# Side-chain substitutions in a minibinder for an Aquificota protein

The target is a gamma-glutamylcyclotransferase family protein from an Aquificota bacterium.

Target sequence: MKKKTRSERNYGNGSTPTWKPSEILLFIYGTLLPGERGHHLLLKLQAQPKGPASLDQHCLYLFLPGDYPMAFPGAGKVKGEIWAIPPEALLVLDIYEGVHEGIYERLRLQVETPQGQTEAWVYRATPQAMEDLKDKLRRVSGNDWRTWRRETTF

Starting minibinder, 79 residues: MKTKKEKREEKKKEEEKKEDKIFNKLLKKAREFLEAVASGGSSEELRKIEEEMKKLKDEFMEVVKDLDSIWLKFVQAMD

This is the structural model for those sequences.
Amino acid sequence: MKKKTRSERNYGNGSTPTWKPSEILLFIYGTLLPGERGHHLLLKLQAQPKGPASLDQHCLYLFLPGDYPMAFPGAGKVKGEIWAIPPEALLVLDIYEGVHEGIYERLRLQVETPQGQTEAWVYRATPQAMEDLKDKLRRVSGNDWRTWRRETTF
Amino acid sequence: MKTKKEKREEKKKEEEKKEDKIFNKLLKKAREFLEAVASGGSSEELRKIEEEMKKLKDEFMEVVKDLDSIWLKFVQAMD
Repeated sequence: MKKKTRSERNYGNGSTPTWKPSEILLFIYGTLLPGERGHHLLLKLQAQPKGPASLDQHCLYLFLPGDYPMAFPGAGKVKGEIWAIPPEALLVLDIYEGVHEGIYERLRLQVETPQGQTEAWVYRATPQAMEDLKDKLRRVSGNDWRTWRRETTF
Repeated sequence: MKTKKEKREEKKKEEEKKEDKIFNKLLKKAREFLEAVASGGSSEELRKIEEEMKKLKDEFMEVVKDLDSIWLKFVQAMD
């Protein structure tokens, strides 16, 4: 009969968790994109790029005072990217996106990729934010934030 | 001797270090929250973690205000 030695026992206070972070998909189209002012947050999350994507039945609007885009339902297709993030990132990104302040809402939507449709989390403007800000919004032609910014920056 | 551009870059780097520190604390607390939920943590345990996250949110908002955040401009526009 073998007796387990002390060195073979696991006494850690933080014993192996019963859950594992699973990869979740986030569709981004604005300040979190590479080269934009919020992208460093994705780098801190060690987010992994999963390729180009688009969000059908949405249009993109510039919030002029903040110089950032807001997607909202409409007859268009918003260009962006899918990134894989850990699930706890949603709690922190909700803060960055002002979900509790009623700026953006977070929901799962179908996005188009070169490999077909996939489900991803999306931050888009709330209906209340669109109504409250309507006089300070401009349509982003082409529904493509980075292209629009580069063409309008000088 | 430092130019105006160099001084702005140094201030920006210092503010980014503050943001990094708070962001990492938030991420750690968010992870702790999800782990507690997954392991069946009590309502009191979850509430305490949420209170700590709220304090970190307030600190993050102060740093983000200095970096001309999405939120600050939105809040100002609502006035």

All structures and binding effects described here are inferred by computation rather than measured.

## 1. E35D

Consider E35D. Relative to the starting design, our first parent, the binder's predicted affinity is lowered. E35, in the binder's first helix, rests against W19 in a target loop. Aspartate keeps the charge but is one methylene shorter, and with it the binder can no longer be placed reliably on the target. Glutamate's extra carbon may help it reach the tryptophan ring, and it also suits a helix better. The parent is unchanged.

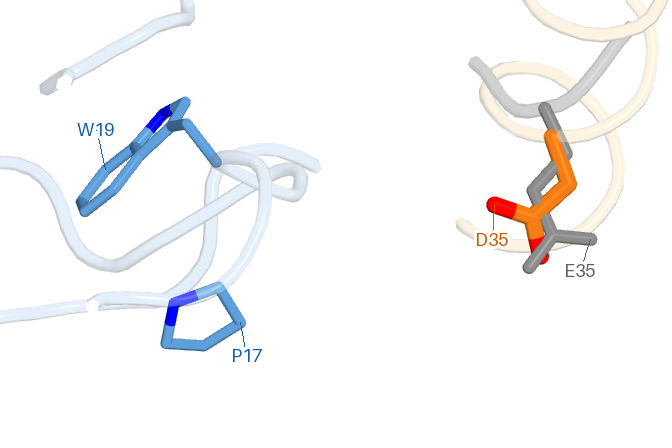
E35D near target P17 and W19, with the old side chain in gray, the new one in orange and target residues in blue. These views use one predicted model apiece and draw its polar contacts as dashes; the discussion ignores those that don't recur across predictions.

## 2. L27E

The L27E variant's engagement with the target likely fades. In the parent, L27 of the first helix meets target L45, one hydrophobic side chain against another. The candidate has no dependable bound structure. A plausible reading is that a carboxylate gives up favorable contact with water here and gets little back from a leucine. L27 stays.

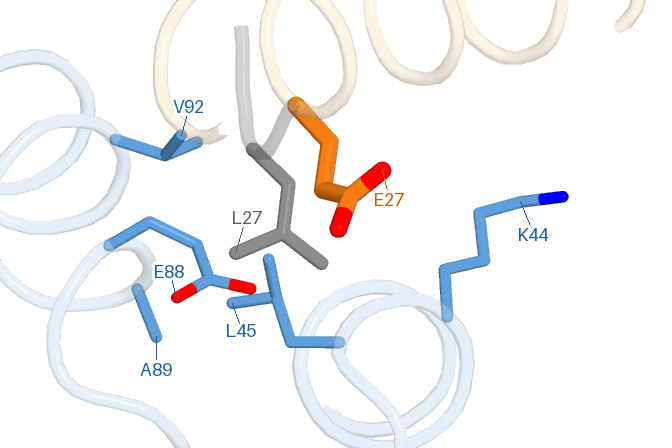
L27E with target K44, L45, E88, A89 and V92.

## 3. L27N

For L27N, the model expects binding to fall. Asparagine is close to leucine in size and has no charge, yet the binder's placement is again uncertain. Charge alone therefore cannot explain both results at this position. The two substitutions share a polar tip, which suggests that target L45 needs a nonpolar partner. The parent keeps its leucine.

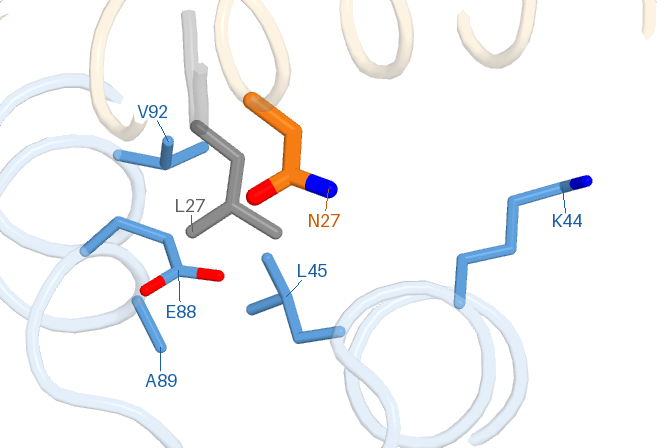
L27N with target K44, L45, E88, A89 and V92.

## 4. K65R

Introduced into the parent, K65R produces a predicted gain in binding. Position 65 lies in the binder's second helix, and neither lysine nor arginine holds a steady contact with the target at this stage.

The binder does shift as a whole. Its M61 now touches target I95, and its W71 lies against target R37. Meanwhile, binder I70 loses both a backbone hydrogen bond and a packing contact with target Y68, and binder K73 leaves target G66. The benefit may come from this new seating, although the contacts do not show how arginine brings it about. This candidate becomes the parent.

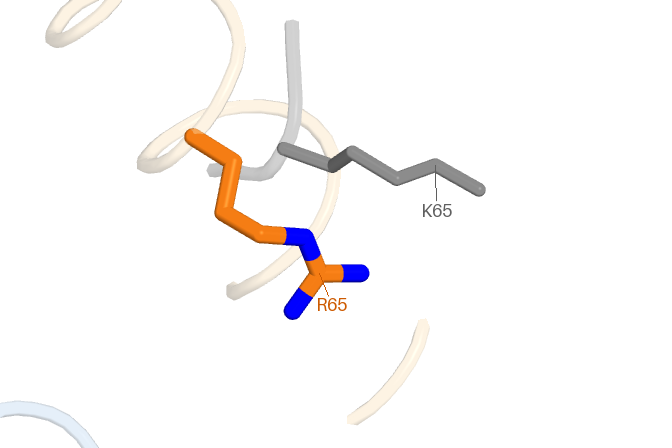
K65R, with no target residue close enough to be drawn.

## 5. D20S

Consider D20S. Compared with the new parent, predicted affinity is sharply lowered. D20, in the first helix, sits against target K44, and serine still touches that lysine. What disappears is the negative charge. The pair forms a salt bridge in the starting design, and although that bridge is not steady in the current parent, attraction between the two probably still matters. Keeping a contact does not guarantee keeping its value. D20 is retained.

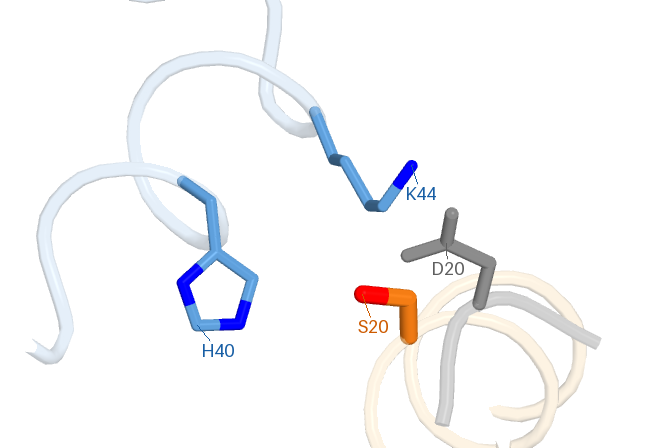
D20S beside target H40 and K44.

## 6. K57D

The K57D variant's engagement with the target likely intensifies. K57, in the second helix, touches target I95 and forms a salt bridge with target E101. Aspartate keeps the I95 contact but gives up the bridge, so the contacts alone do not explain the gain.

Exposed salt bridges often contribute little, because both partners are already well solvated. Target R6 is also nearby and might prefer an acidic neighbor, though no steady pairing with it appears. K57D is carried forward alongside K65R.

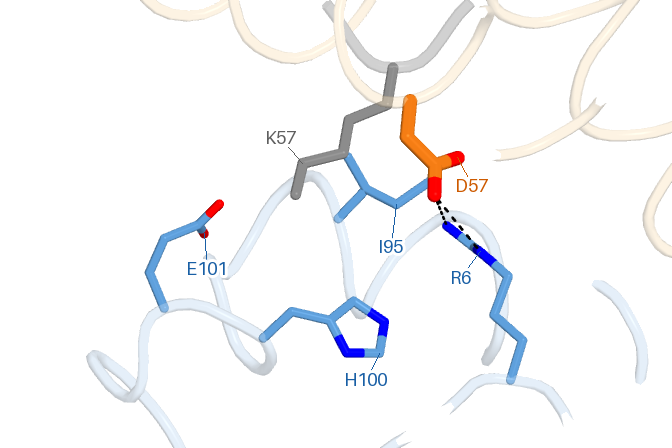
K57D with target R6, I95, H100 and E101.

## 7. E50V

For E50V, the model expects binding to fall steeply. E50, in the second helix, has no steady target contact, yet with valine there the model cannot settle on a bound arrangement. Valine removes a negative charge from the neighborhood of target R6, and its branched beta carbon is a poor fit for a helix. Either could contribute. The parent stands.

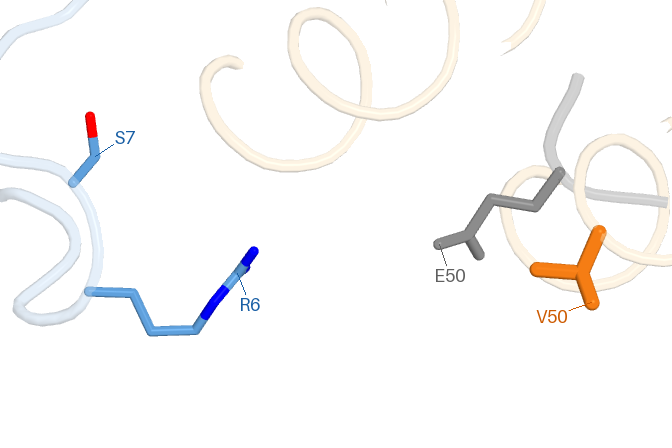
E50V near target R6 and S7.

## 8. F60L

Introduced into the parent, F60L produces a large predicted loss in binding. F60 projects from the second helix onto V92, I95 and Y96, a hydrophobic patch on a target helix. With leucine, no reliable complex emerges. Leucine is also hydrophobic, but it is smaller and lacks a flat ring, so it probably cannot cover the same surface or meet the tyrosine as well. F60 stays.

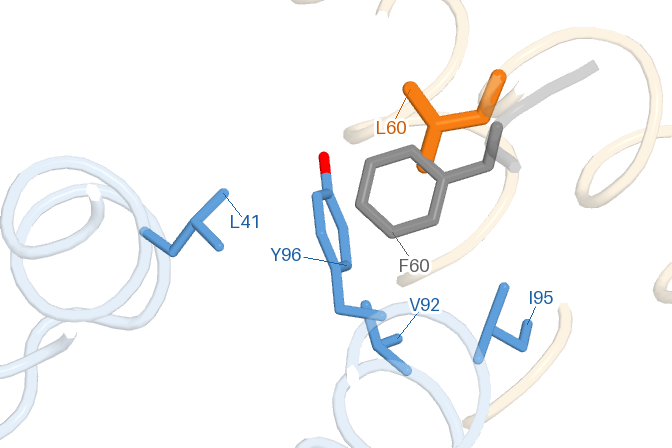
F60L with target L41, V92, I95 and Y96.

## 9. F23M

Consider F23M. Relative to the parent, predicted affinity is neither clearly raised nor lowered. F23, in the first helix, bridges two target helices, touching L41, K44 and L45 on one and V92 on the other. Methionine keeps the first three and loses V92. The binder shifts, and its E19 picks up a contact with target L41.

A flexible, nonpolar chain seems able to do most of the ring's work here, perhaps helped by that adjustment. With no clear gain, the parent keeps F23.

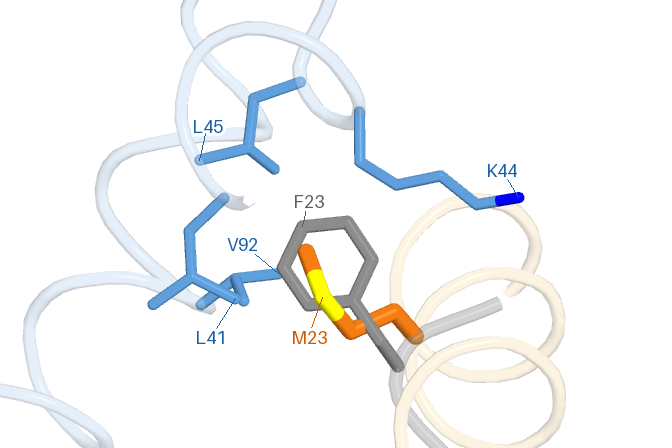
F23M with target L41, K44, L45 and V92.

## 10. A30N

The A30N variant's engagement with the target likely fades a great deal. A30, in the first helix, sets its methyl group against target E88 and L91. Asparagine leaves the binding geometry unresolved. An alanine in an interface often marks a place where two helices approach closely, and a larger, polar group would probably crowd that space while being hard to satisfy with hydrogen bonds. Alanine remains.

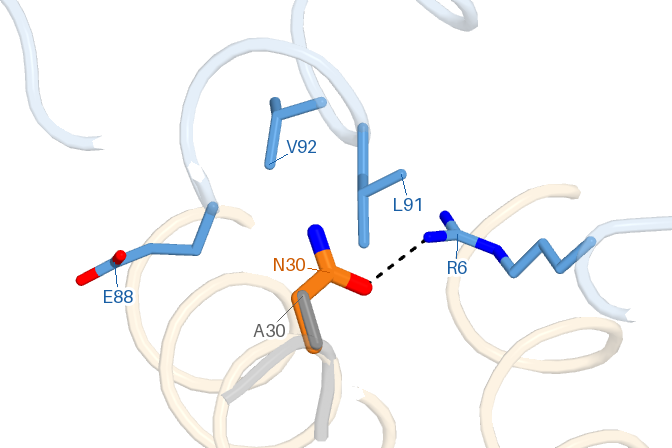
A30N with target R6, E88, L91 and V92.

## 11. F23W

For F23W, the model expects binding to drop sharply. The parent's phenylalanine fits among target L41, K44, L45 and V92, whereas the tryptophan candidate finds no convincing placement. Since methionine is tolerated here, aromatic character does not seem to be the requirement. More likely the site accepts a moderately large nonpolar group and has no room for a rigid double ring. F23 is kept.

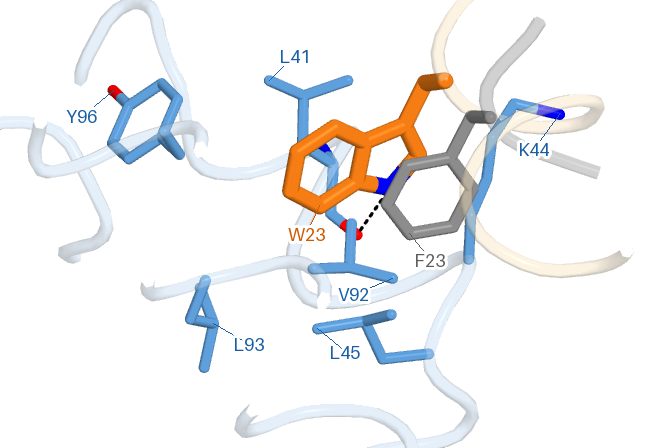
F23W with target L41, K44, L45, V92, L93 and Y96.

## 12. D68L

Introduced into the parent, D68L produces a major loss in predicted binding. D68, in the second helix, forms a salt bridge with R37 in a target loop. Leucine cannot pair with that charge, and the modelled complex becomes unreliable. The lost bridge is the simplest explanation, although added bulk could also play a part. The parent is unchanged.

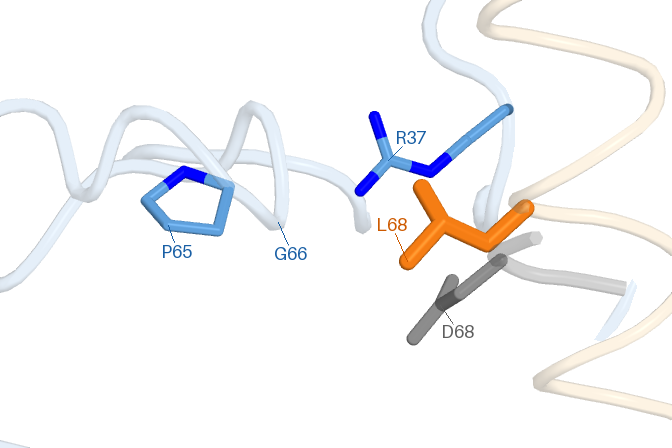
D68L with target R37, P65 and G66.

## 13. E50L

Consider E50L. Against the parent, predicted affinity is greatly lowered. As with valine, replacing a glutamate that has no steady target contact leaves the binder without a well-defined position. Leucine is a good helix former, so poor helix propensity cannot account for both outcomes. Both substitutions trade an acid for a hydrophobic group, which points to a role for charge or polarity, possibly a longer-range attraction to target R6. E50 stays.

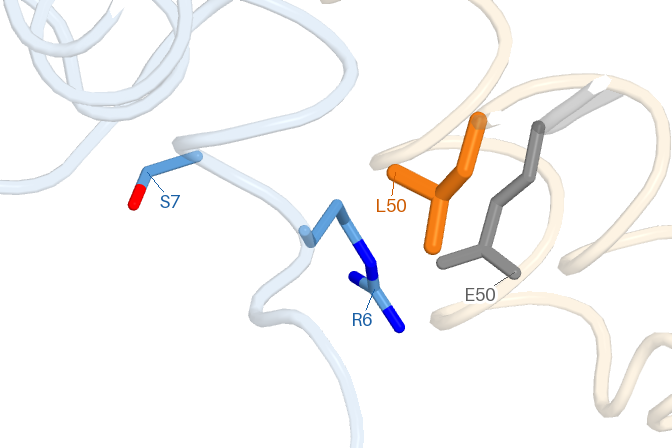
E50L near target R6 and S7.

## 14. E19D

The E19D variant's engagement with the target likely weakens substantially. Binder E19, in the first helix, lies against target H40 and hydrogen-bonds to it. With aspartate, the prediction offers no trustworthy complex. The charge is the same, so reach is a likely cause: hydrogen bonds are sensitive to distance and angle, and one missing methylene can spoil both. The parent retains glutamate.

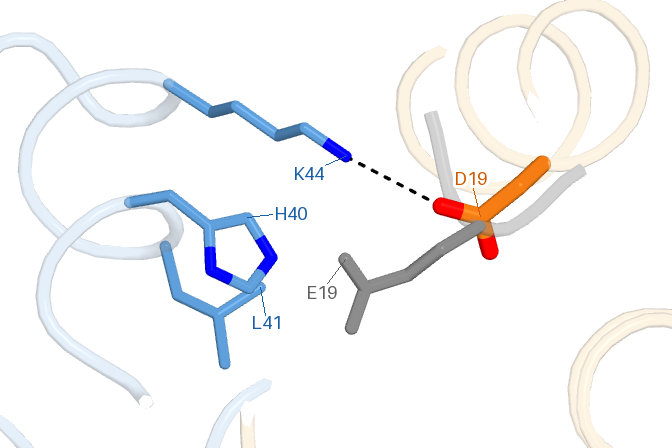
E19D with target H40, L41 and K44.

## 15. V37E

For V37E, the model expects binding to fall. Neither valine nor glutamate at this first-helix position contacts the target steadily, even with target R9 in the vicinity. Elsewhere, binder L34 gains a contact with target W19, so the contacts do not account for the decline. Valine might help hold the binder's own helices together, but that is conjecture. V37 remains.

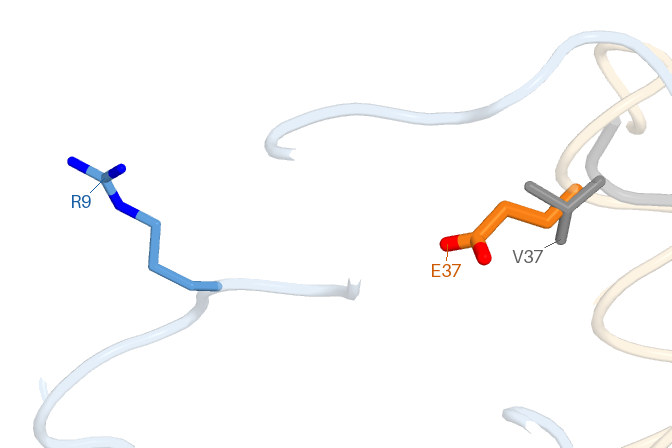
V37E near target R9.

## 16. E59Q

Introduced into the parent, E59Q produces a gain in computed binding. Position 59, in the second helix, makes no steady target contact before or after the substitution. Glutamine preserves the size and polarity of glutamate while removing its charge. That might ease repulsion from the binder's own acidic residues, including the new D57, but the contacts offer no explanation. E59Q joins K65R and K57D in the parent.

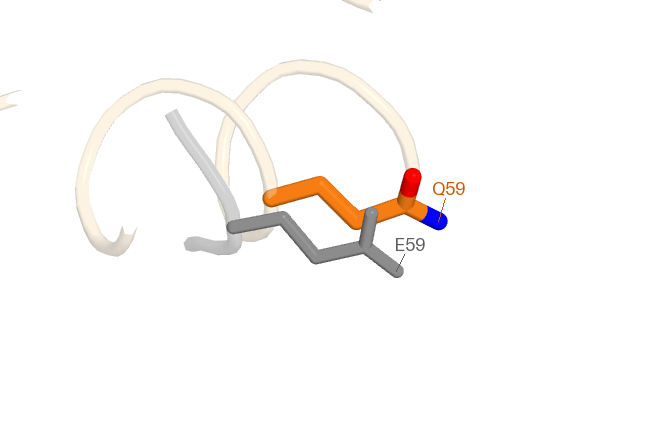
E59Q, with no target residue near enough to be drawn.

## 17. D68G

Consider D68G. Relative to the parent, predicted affinity is much lowered. Glycine removes the carboxylate that pairs with target R37, and the binder again lacks a reliable placement. It may also loosen the helix. Still, a large loss with both bulky leucine and tiny glycine suggests that the missing salt bridge is the common cause. D68 is kept.

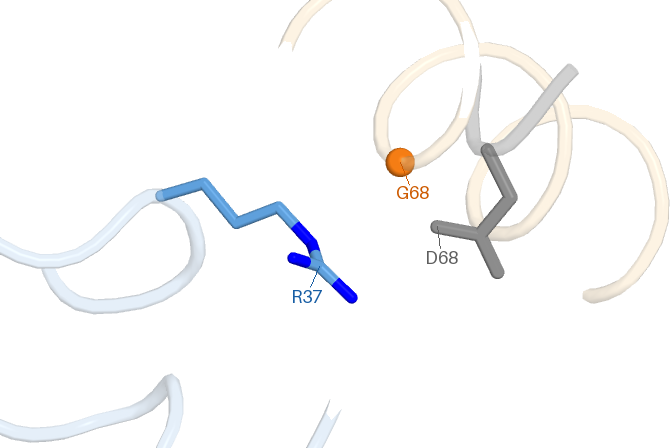
D68G beside target R37.

## 18. N24Y

The N24Y variant's engagement with the target likely intensifies. N24, in the first helix, has no steady target contact, while tyrosine reaches target K44 and lies against it. A lysine has a long hydrocarbon stem beneath its charge, and an aromatic ring can cover that stem while leaving the tip free for acidic partners. This added surface plausibly explains the gain, and the substitution is carried forward.

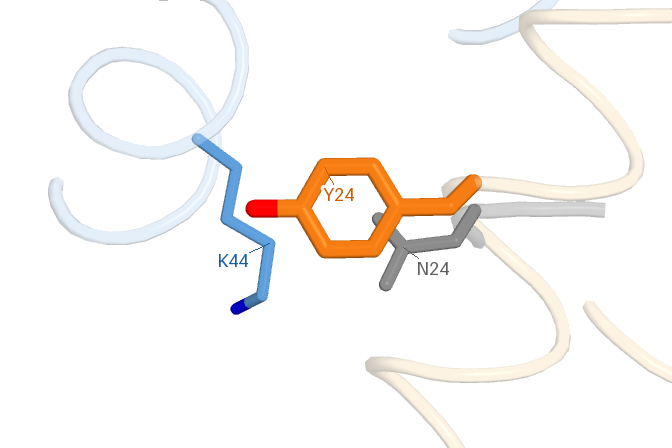
N24Y beside target K44.

## The resulting design

The best design overall combines N24Y, K57D, E59Q and K65R. It is predicted to bind far better than the starting design, and its interface is modelled with confidence.

Final sequence: MKTKKEKREEKKKEEEKKEDKIFYKLLKKAREFLEAVASGGSSEELRKIEEEMKKLDDQFMEVVRDLDSIWLKFVQAMD

In this complex, binder E19 and D20 both form salt bridges with target K44. Binder R65, which had no steady partner when introduced, now pairs with target E101, the former partner of K57. Binder residues 73 to 78 no longer make steady contact with the target.

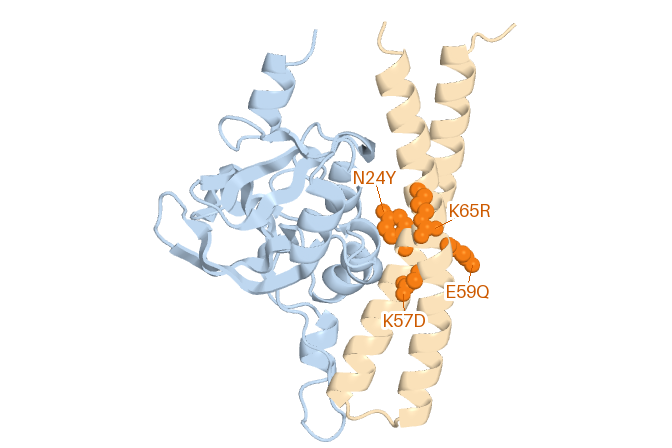
The whole final complex, with the target in pale blue, the binder in pale orange and the side chains that differ from the start as orange spheres.

## What this target wants from a binder

The predictions favor a well-fitted nonpolar center over target L41, L45, L91, V92, I95 and Y96. On the binder, that means phenylalanine or methionine at 23, leucine at 27, a small alanine at 30 and phenylalanine at 60. They disfavor tryptophan at 23, polar groups at 27 and 30, and the smaller leucine at 60. Binder L26, R31, L34, A38, M53, M61, V64, W71 and L72 also contribute contacts, but their preferences are untested.

Around that center, the predictions favor acids in specific places: a full-length glutamate at binder position 19 for target H40, aspartate at 20 for target K44, and aspartate at 68 for target R37. They also favor tyrosine at 24 against target K44, and, for less clear reasons, aspartate at 57, glutamine at 59 and arginine at 65.

Finally, the predictions argue against shortening binder E35, making E50 hydrophobic or turning V37 into glutamate. A position with no steady target contact can still change predicted binding in either direction.